Student: How does a small protein grip a site that mixes charged arginines, polar side chains and exposed backbone with greasy leucines and aromatic rings? The target is an adenine DNA glycosylase from the Terrabacteria group, and the design is a 64-residue minibinder.

Target sequence: MTRSALASRLLRWFERHKRDLPWRREPRDPYHVWLSEVMLQQTQVATVIPYFERWTQRFPTLETLAAAPLDEVLKLWEGLGYYARARNLHAAARIIVHERRGQLPRTVEGLMALPGVGRYTAGAIASLAFGARAPVLDGNVRRVLSRIFGLARPTEAELWTLAESLLPRRRAGAFNEALMDLGATICTPRAPRCSACPLRALCKAYAGGHPEAYPSKPAKQQTPHREATTVVLVDGAGRALLGQRPRHGLLGGLWEFISAPRAPAGAAARHRSCPPTDLHPSDLTDLIAHKTGLRVKATQAEQLGIVKHAFTHFKLTRRVWLVRLPMPGRTPPRTNGYDRLIWATPAEVERLALTRSDRRIWEMYRARRPTLFD

Starting binder: MKDYSNISEEELEKLLKKFGLMTQPDFIEEAQHYLYYSPVTATEEELKKILKKLEKKFKEKYGL

Predicted starting complex, target first:
């Protein structure tokens, strides 16, 4: 095995094919490296670019990020999903500014002490921003290494050891980026472009004739299906009722339309917040009363539509209902499952941080009937 | 028996550490989604079994 030959081929390919990405512009800003790596964890490059640009325009420094209210941070993250990432970025920025005079730690160990920074992200920052000889191992790199070395079921420890052993003495950051780019653009999960791969001559999976077989895929399993009921409640002043999720729970700090999961029929009696299987207007009245304390008549409720989402472990169908009130809405007497409830004007809804699916629900409502309340 | 449907990020992280399971923030959020939309009243041992299954599928999907 010639590690220098692998690194040399890969780096030469990278110099010719590296993507011109906003976070790669010289001089490398450690903040930009960190931000982009966090955004990219679950999101494609094309989607991240506009988010990265808006974010760095608003929060050009760790100091500006640290000083910003969490609600504003979450608003700029809206649509990327996995909102704990945004909360952790904000919390870590505050630690760095308050306790480290605005200086990111330069070692893997120091970086991993920050909220939300695991081994992958620490290695990326240390190598890309600070020149450390630290490996990275994301899904792309795992696939590339598994294929090059013909590993059907590699352990996590084997892959980390392998990634470290391949690092060149110099340009470890460029090597890490080159591996990630190779996996993203050439050595893809399906239909890898092996004829264009600079490592083809060194690749055991290619030599064996079945590169897609590496690593082994687990057997596909049936994905459970779940439902939820969502109510767009609009008052006579054209405001919509929104609830802020508890700060430390699921999607903490984000705003949503009043919602409850629908329990399976056998479990419905255990979870009073879940509506019955067959939805009746009184069921919407009960949901609203349970979550907000408001007593409303939902006899003229109309189905606005559905929103579907696939999670790792289940699929979700959200059934969306529109309920209109003739009078300005009262202050809700209580909250149940929300930190705050507000009657938001359309302009306020546009400024609130919503999930992508709640943003789509708002758009569904707005598209139906432009009125003087818009 | 405890209702884990609205488990906080902090409480879930502590349980995952106790169980020797991953504490990656993306996994924590996916587990919160699962528990919220699949309401779970369970003993701590039953929760451990659920979280172990979720971790396995998360690792398989993301090649971890």
């Amino acid at each position: 095995m010639t590690r220098s030959a692998l690194a040399s081929r890969l780096l030469r390919w990278f110099e010719r094919h590296k993507r011109d990405l906003p976070w790669r512009r010289e001089p490398r800003d450690p903040y930009h490296v960190w931000l982009s790596e966090v955004m990219l964890q679950q999101t494609q490059v094309a989607t991240v670019i506009p988010y990265f640009e808006r974010w760095t325009q608003r929060f050009p420094t760790l100091e500006t990020l640290a000083a910003a209210p969490l609600d504003e941070v979450l608003k700029l993250w809206e649509g990327l999903g996995y909102y704990a990432r945004a909360r952790n970025l904000h919390a870590a920025a505050r630690i760095i500014v308050h306790e480290r005079r605005g200086q990111l730690p330069r070692t893997v160990e120091g970086l991993m002490a920050l909220p939300g920074v695991g081994r992958y992200t620490a290695g990326a920052i240390a190598s890309l921003a600070f020149g450390a000889r630290a490996p990275v191992l994301d899904g792309n790199v795992r696939r590339v290494l598994s294929r090059i070395f013909g590993l059907a079921r590699p352990t996590e420890a084997e892959l980390w050891t392998l990634a470290e052993s391949l690092l060149p003495r110099r340009r470890a950051g460029a090597f890490n980026e080159a591996l990630m780019d190779l996996g993203a653009t050439i050595c893809t999960p399906r239909a890898p472009r092996c004829s264009a791969c600079p490592l083809r001559a060194l690749c055991k999976a290619y030599a064996g004739g079945h590169p897609e077989a590496y690593p082994s895929k687990p057997a596909k399993q049936q994905t459970p299906h779940r439902e939820a009921t969502t109510v767009v409640l609009v008052d006579g002043a054209g405001r919509a009722l929104l609830g802020q999720r508890p700060r430390h729970g699921l999607l903490g700090g984000l705003w949503e339309f009043i919602s409850a999961p629908r329990a399976p029929a056998g479990a419905a009696a255990r979870h009073r917040s879940c509506p019955p299987t067959d939805l009746h207007p009184s069921d919407l009245t009960d949901l609203i009363a349970h979550k907000t304390g408001l007593r409303v008549k939902a006899t003229q409720a109309e189905q606005l539509g559905i929103v579907k989402h696939a999670f790792t472990h289940f699929k979700l169908t959200r059934r969306v209902w529109l309920v209109r009130l003739p009078m300005p809405g009262r202050t809700p007497p209580r909250t149940n499952g929300y930190d705050r409830l507000i009657w938001a004007t359309p302009a306020e809804v546009e400024r609130l941080a919503l999930t992508r699916s709640d943003r789509r629900i708002w758009e569904m409502y707005r598209a139906r009937r432009p009125t003087l309340f818009d | 028996m405890k209702d884990y449907s609205n488990i906080s990020e902090e409480e879930l992280e502590k349980l995952l550490k106790k169980f020797g399971l991953m504490t990656q923030p993306d996994f924590i959020e996916e587990a919160q989604h699962y528990l919220y939309y699949s309401p779970v009243t369970a003993t701590e041992e039953e929760l451990k079994k659920i979280l172990k299954k979720l971790e396995k599928k998360f690792k398989e999907k993301y090649g971890l």

Tutor: It has to cover nonpolar surface while finding partners for the polar groups it takes out of water. Every structure and effect discussed here is predicted, with no input from binding measurements. Each round is compared with the working design, the best so far.

Student: Start with D26N in the binder's second helix. Asp26 hydrogen-bonds to target Gln42 and rests against Tyr82 and Arg85. Better binder, worse, or equivalent?

Tutor: A far better binder, by prediction, and it becomes the working design. Asn26 keeps those contacts and adds a hydrogen bond to the backbone of target Gln41, probably because an amide can donate where a carboxylate only accepts.

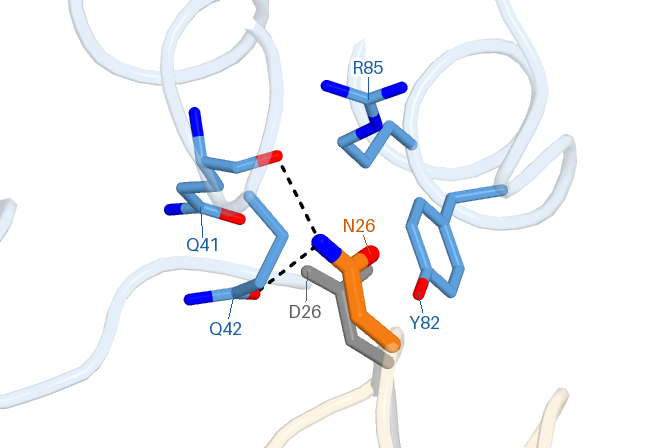
D26N with target Gln41, Gln42, Tyr82 and Arg85, showing the old side chain in gray, the new in orange and target residues in blue. These views use one predicted model apiece and draw its polar contacts as dashes; the discussion ignores those that don't recur across predictions.

Student: Next come E9W and E60D together. Binder Glu9 forms a salt bridge with target Arg87 and a backbone hydrogen bond with His248, while binder Glu60 touches target Pro218. Gain, loss, or wash?

Tutor: A predicted gain, and both carry forward. Trp9 keeps the backbone bond and trades the salt bridge for contact with target Ala84. Binder Glu10 now engages target His248, and Asp60 still meets Pro218. The ring's added coverage may help, but this round cannot separate the replacements.

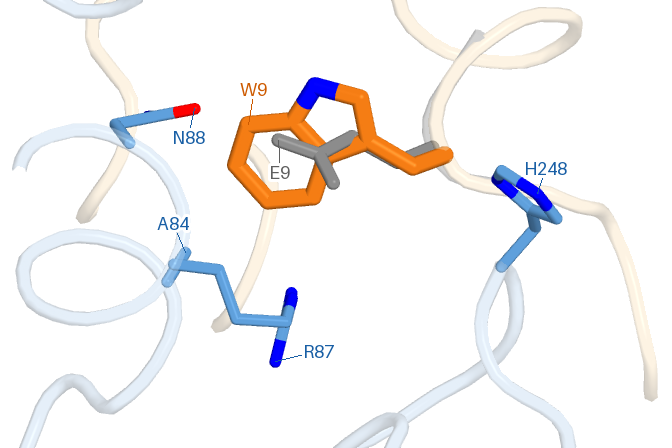
E9W with target Ala84, Arg87, Asn88 and His248.

Student: Binder Tyr34 lies against target His313 and Phe314. What is the effect of Y34F?

Tutor: Neutral, as modelled, so Tyr34 stays. Phenylalanine touches the same residues, suggesting that the hydroxyl adds little.

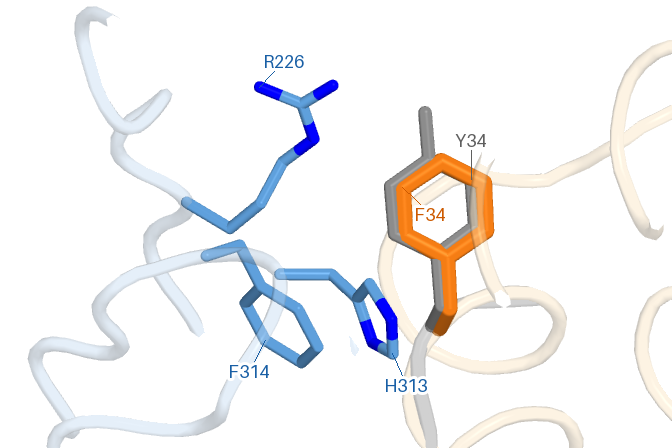
Y34F with target Arg226, His313 and Phe314.

Student: Binder Tyr62, in the third helix, touches target Gln42 and hydrogen-bonds to Tyr82. Would Y62H make the complex more or less stable?

Tutor: About equally stable in the prediction, so it is not adopted. His62 still touches Gln42 but bonds to target Thr312, while binder Lys61 loses its bond there. These changes may roughly cancel.

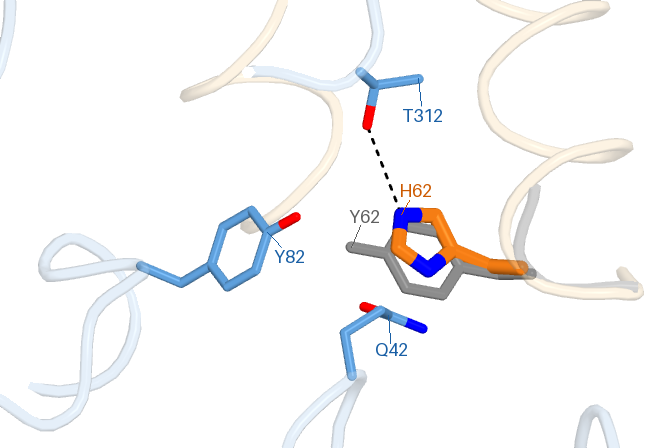
Y62H with target Gln42, Tyr82 and Thr312.

Student: Binder Ile7, in a loop, grazes target Gly249. Binder Glu29 hydrogen-bonds to the backbone of target Tyr82, Tyr83 and Ala84. What consequence do I7T and E29D have together?

Tutor: Predicted binding becomes much weaker, and neither is kept. Thr7 has no lasting contact, and Asp29 touches Tyr82 without the backbone bonds. Aspartate is probably too short to reach, though I7T may share the blame.

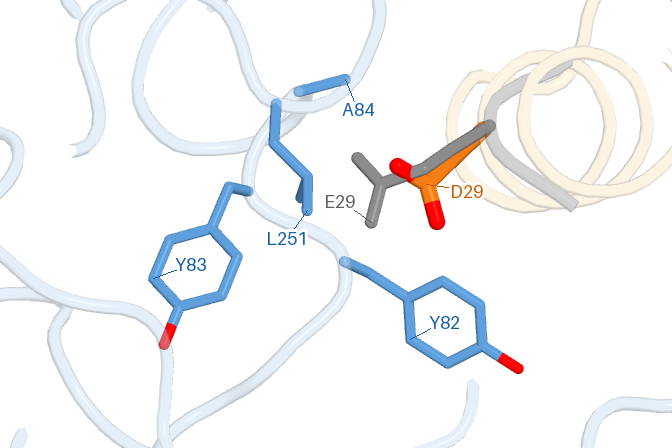
E29D with target Tyr82, Tyr83, Ala84 and Leu251.

Student: Binder Ser38 ends the second helix and hydrogen-bonds to target Arg226. Is S38M better, worse, or equivalent?

Tutor: Better, as computed, and it joins the working design. Met38 lies against target Arg226 and Phe314, so the added nonpolar contact seems to outweigh the lost bond.

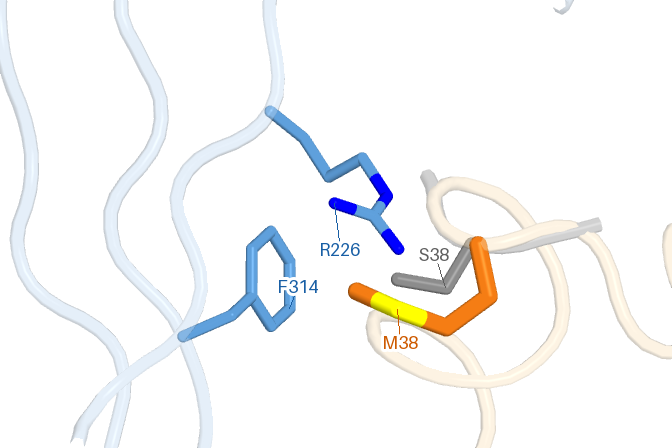
S38M with target Arg226 and Phe314.

Student: Back to binder Glu29, which holds the target backbone from Tyr82 to Ala84. Is E29Y a gain, loss, or wash?

Tutor: A large predicted loss. The binder cannot be placed reliably, so its new contacts are unknown. Presumably a bulky ring cannot replace a carboxylate that accepts hydrogen bonds from backbone amides.

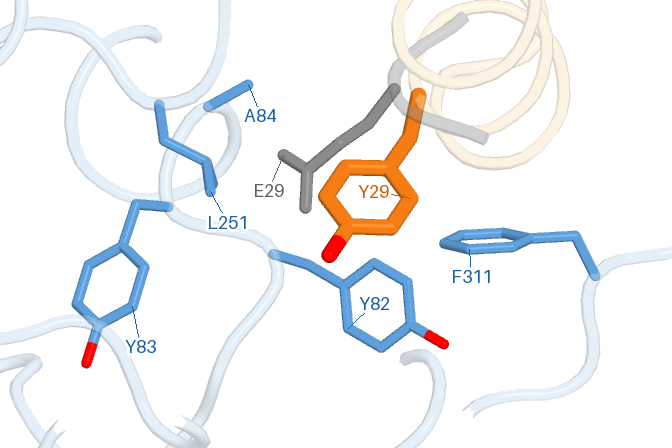
E29Y with target Tyr82, Tyr83, Ala84, Leu251 and Phe311.

Student: Binder Lys57 leans on target Thr312 and His313. A verdict on the effect of K57Q?

Tutor: Neutral, by prediction, and Lys57 remains. Gln57 retains the His313 contact, so the positive charge appears dispensable.

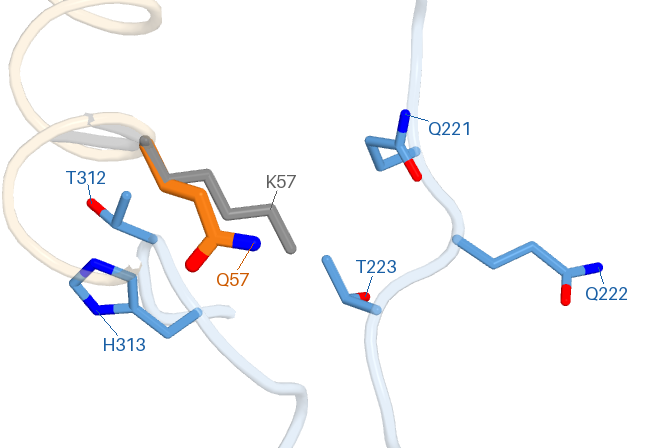
K57Q with target Gln221, Gln222, Thr223, Thr312 and His313.

Student: Binder Asn26 hydrogen-bonds to target Gln41 and Gln42. With N26L, would the complex be more or less stable?

Tutor: Much less stable, as modelled. Leucine touches target Gln41, Gln42 and Tyr82, but its side chain cannot hydrogen-bond. It probably covers polar groups without satisfying them.

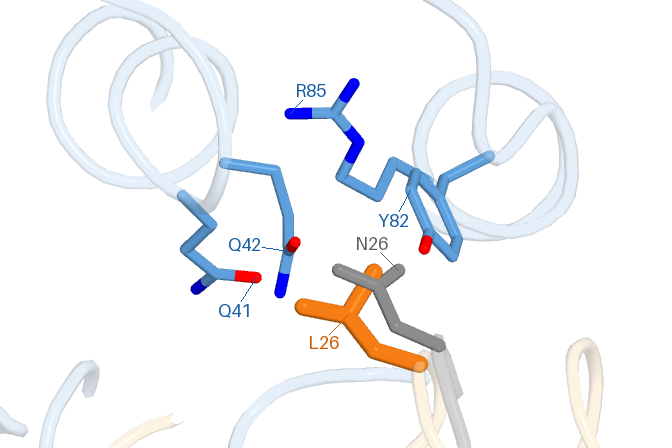
N26L with target Gln41, Gln42, Tyr82 and Arg85.

Student: Binder Glu13, in the first helix, has no persistent contact with the target. What does E13K do to binding?

Tutor: It is predicted to become much weaker. Lys13 has no regular partner either, so direct contacts don't explain this. Binder Glu10 does lose hold of target His248, and reversing a charge might be unfavorable near an arginine-rich target, but that is conjecture.

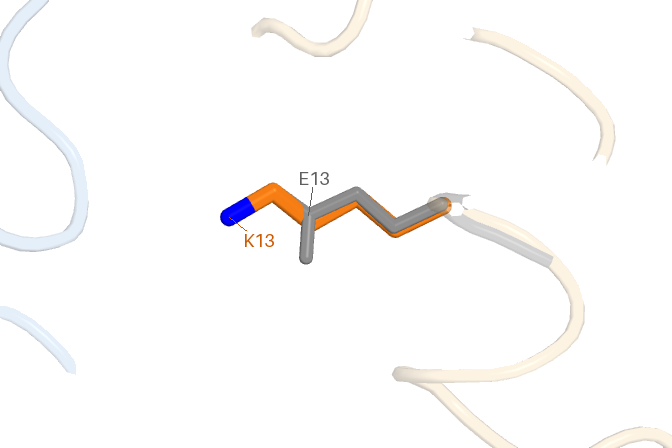
E13K, with no target residue near enough to draw.

Student: Evaluate N26D, which restores aspartate where binder Asn26 bonds to target Gln41 and Gln42. Better, worse, or equivalent?

Tutor: Far worse in the prediction. Asp26 forms a salt bridge with target Arg85 but gives up those hydrogen bonds. Pairing the charges apparently does not repay that loss.

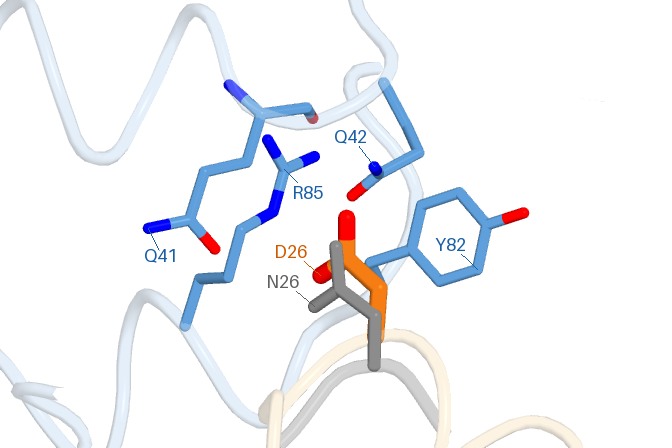
N26D with target Gln41, Gln42, Tyr82 and Arg85.

Student: A quick check on Y34K, replacing the binder ring that meets target His313 and Phe314: gain, loss, or wash?

Tutor: A large computed loss. Lys34 hydrogen-bonds to His313 but leaves Phe314, and binder Leu54 loses its backbone bond to His313. Since phenylalanine is tolerated here, the ring is probably what matters.

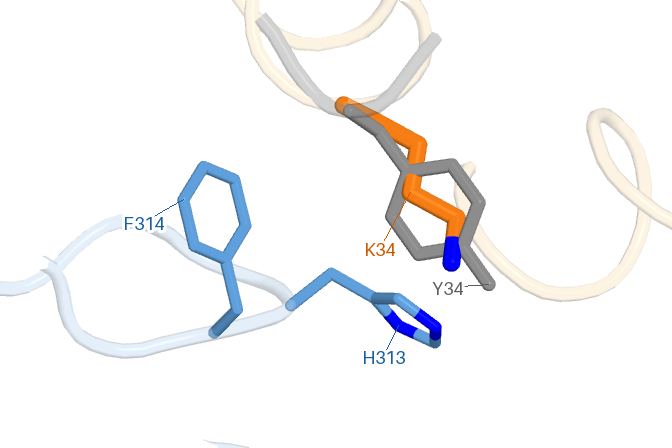
Y34K with target His313 and Phe314.

Student: Now N26D comes with H33I. Binder Asn26 bonds to target Gln41 and Gln42, and binder His33 nestles among target Leu250, Leu251, Phe311 and Phe314. The effect, briefly?

Tutor: Strongly negative, by prediction. Asp26 again trades its hydrogen bonds for the Arg85 salt bridge, and Ile33 loses Leu251. N26D alone already does badly, so the effect of H33I is unresolved.

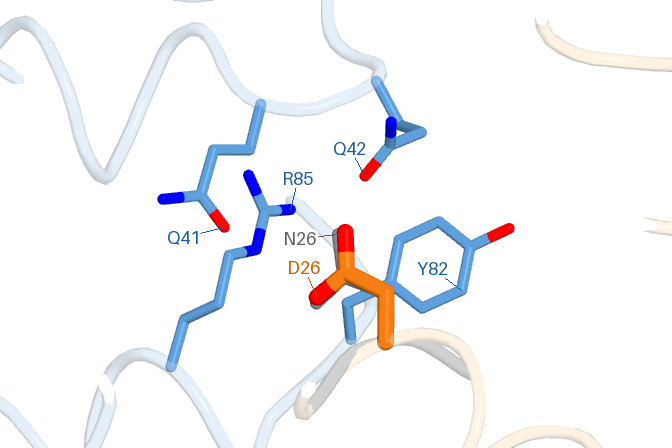
N26D, from the paired replacement, with target Gln41, Gln42, Tyr82 and Arg85.

Student: Binder Gln32 rests on target Leu250. If Q32Y goes in, is the complex more or less stable?

Tutor: Much less stable, as computed. Tyr32 still touches Leu250, but binder Tyr36 no longer does, and binder Trp9 and Glu10 lose their hydrogen bonds to target His248. The larger ring may crowd its neighbors away from that target loop.

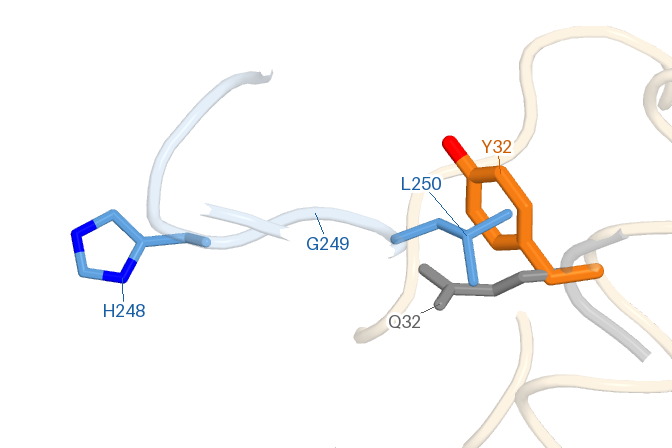
Q32Y with target His248, Gly249 and Leu250.

Student: Binder Glu30 hydrogen-bonds to target Tyr82 and Thr312, including the latter's backbone. What follows from E30L?

Tutor: Binding is expected to become much weaker. Leu30 touches target Thr312 and His313 but loses Tyr82 and the hydrogen bonds. The carboxylate likely ties separate target loops together in a way a hydrocarbon cannot.

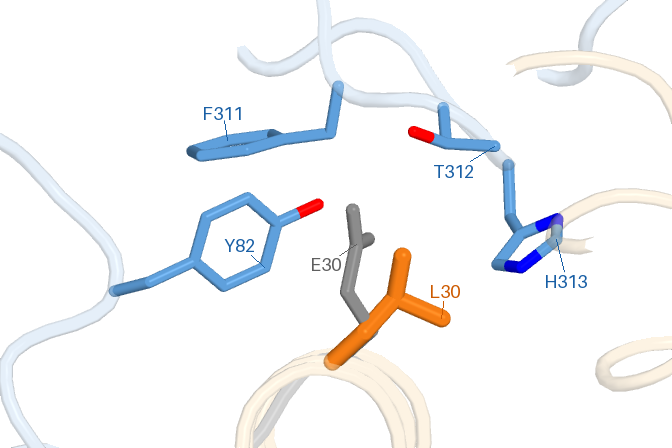
E30L with target Tyr82, Phe311, Thr312 and His313.

Student: Take N26W, again at the binder amide that bonds to target Gln41 and Gln42. Better binder, worse, or equivalent?

Tutor: A far worse binder, as modelled. Trp26 touches target Gln41, Gln42 and Tyr82 without hydrogen-bonding, and binder Gln24 and Phe58 lose their interactions with Gln42. Tryptophan has a donor, but its bulk probably prevents it from sitting as asparagine does.

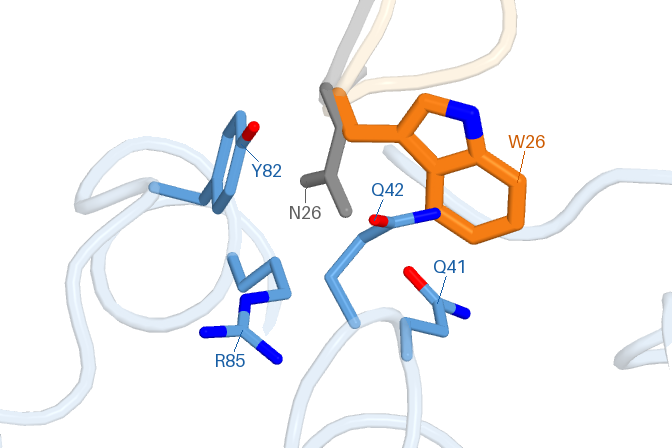
N26W with target Gln41, Gln42, Tyr82 and Arg85.

Student: Binder Trp9 covers target Ala84 and shares a backbone hydrogen bond with His248. Is W9L a gain, loss, or wash?

Tutor: A large predicted loss. Leu9 keeps the backbone bond but misses Ala84, and binder Glu10 disengages from His248. This suggests that the broad ring contributes something a smaller nonpolar group cannot.

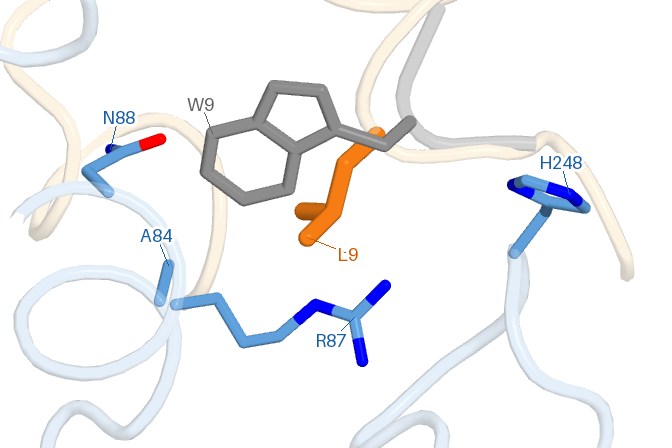
W9L with target Ala84, Arg87, Asn88 and His248.

Student: Which design comes out best overall?

Tutor: The one carrying E9W, D26N, S38M and E60D. It is predicted to bind far better than the start, and its interface is modelled with confidence.

Its sequence: MKDYSNISWEELEKLLKKFGLMTQPNFIEEAQHYLYYMPVTATEEELKKILKKLEKKFKDKYGL

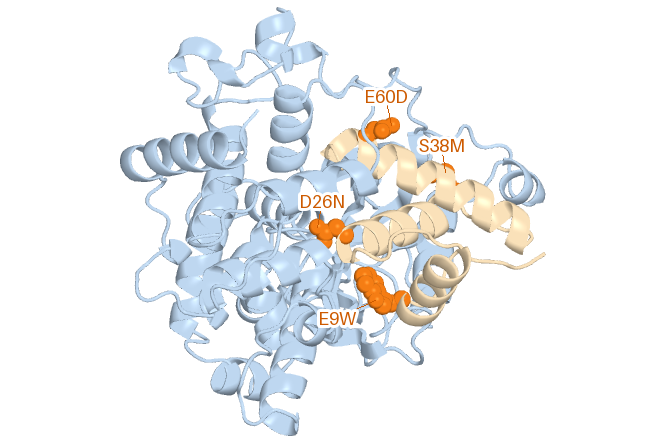
The whole complex, with the target in pale blue, the binder in pale orange and the side chains changed from the start as orange spheres.

Student: So what does this target want from a binder?

Tutor: The predictions favor a second helix with closely fitted polar groups at one end. Binder Asn26 offers a small amide to target Gln41 and Gln42, binder Glu29 reaches the target backbone from Tyr82 to Ala84, and binder Glu30 links target Tyr82 with Thr312.

Farther along, they favor nonpolar coverage of target Phe314, with an aromatic ring at binder position 34 and methionine at 38. In the first helix, they prefer tryptophan at 9, against target Ala84. Binder positions 57 and 62 tolerate the replacements tried, while Asp60 has no separately established benefit.

They argue against aspartate or large hydrophobic residues at binder position 26, giving up the glutamates at 29 and 30, tyrosine at 32, and lysine at 13 or 34. Extra nonpolar contact is expected to help at some positions, but not at the cost of the hydrogen bonds that reach the target's backbone.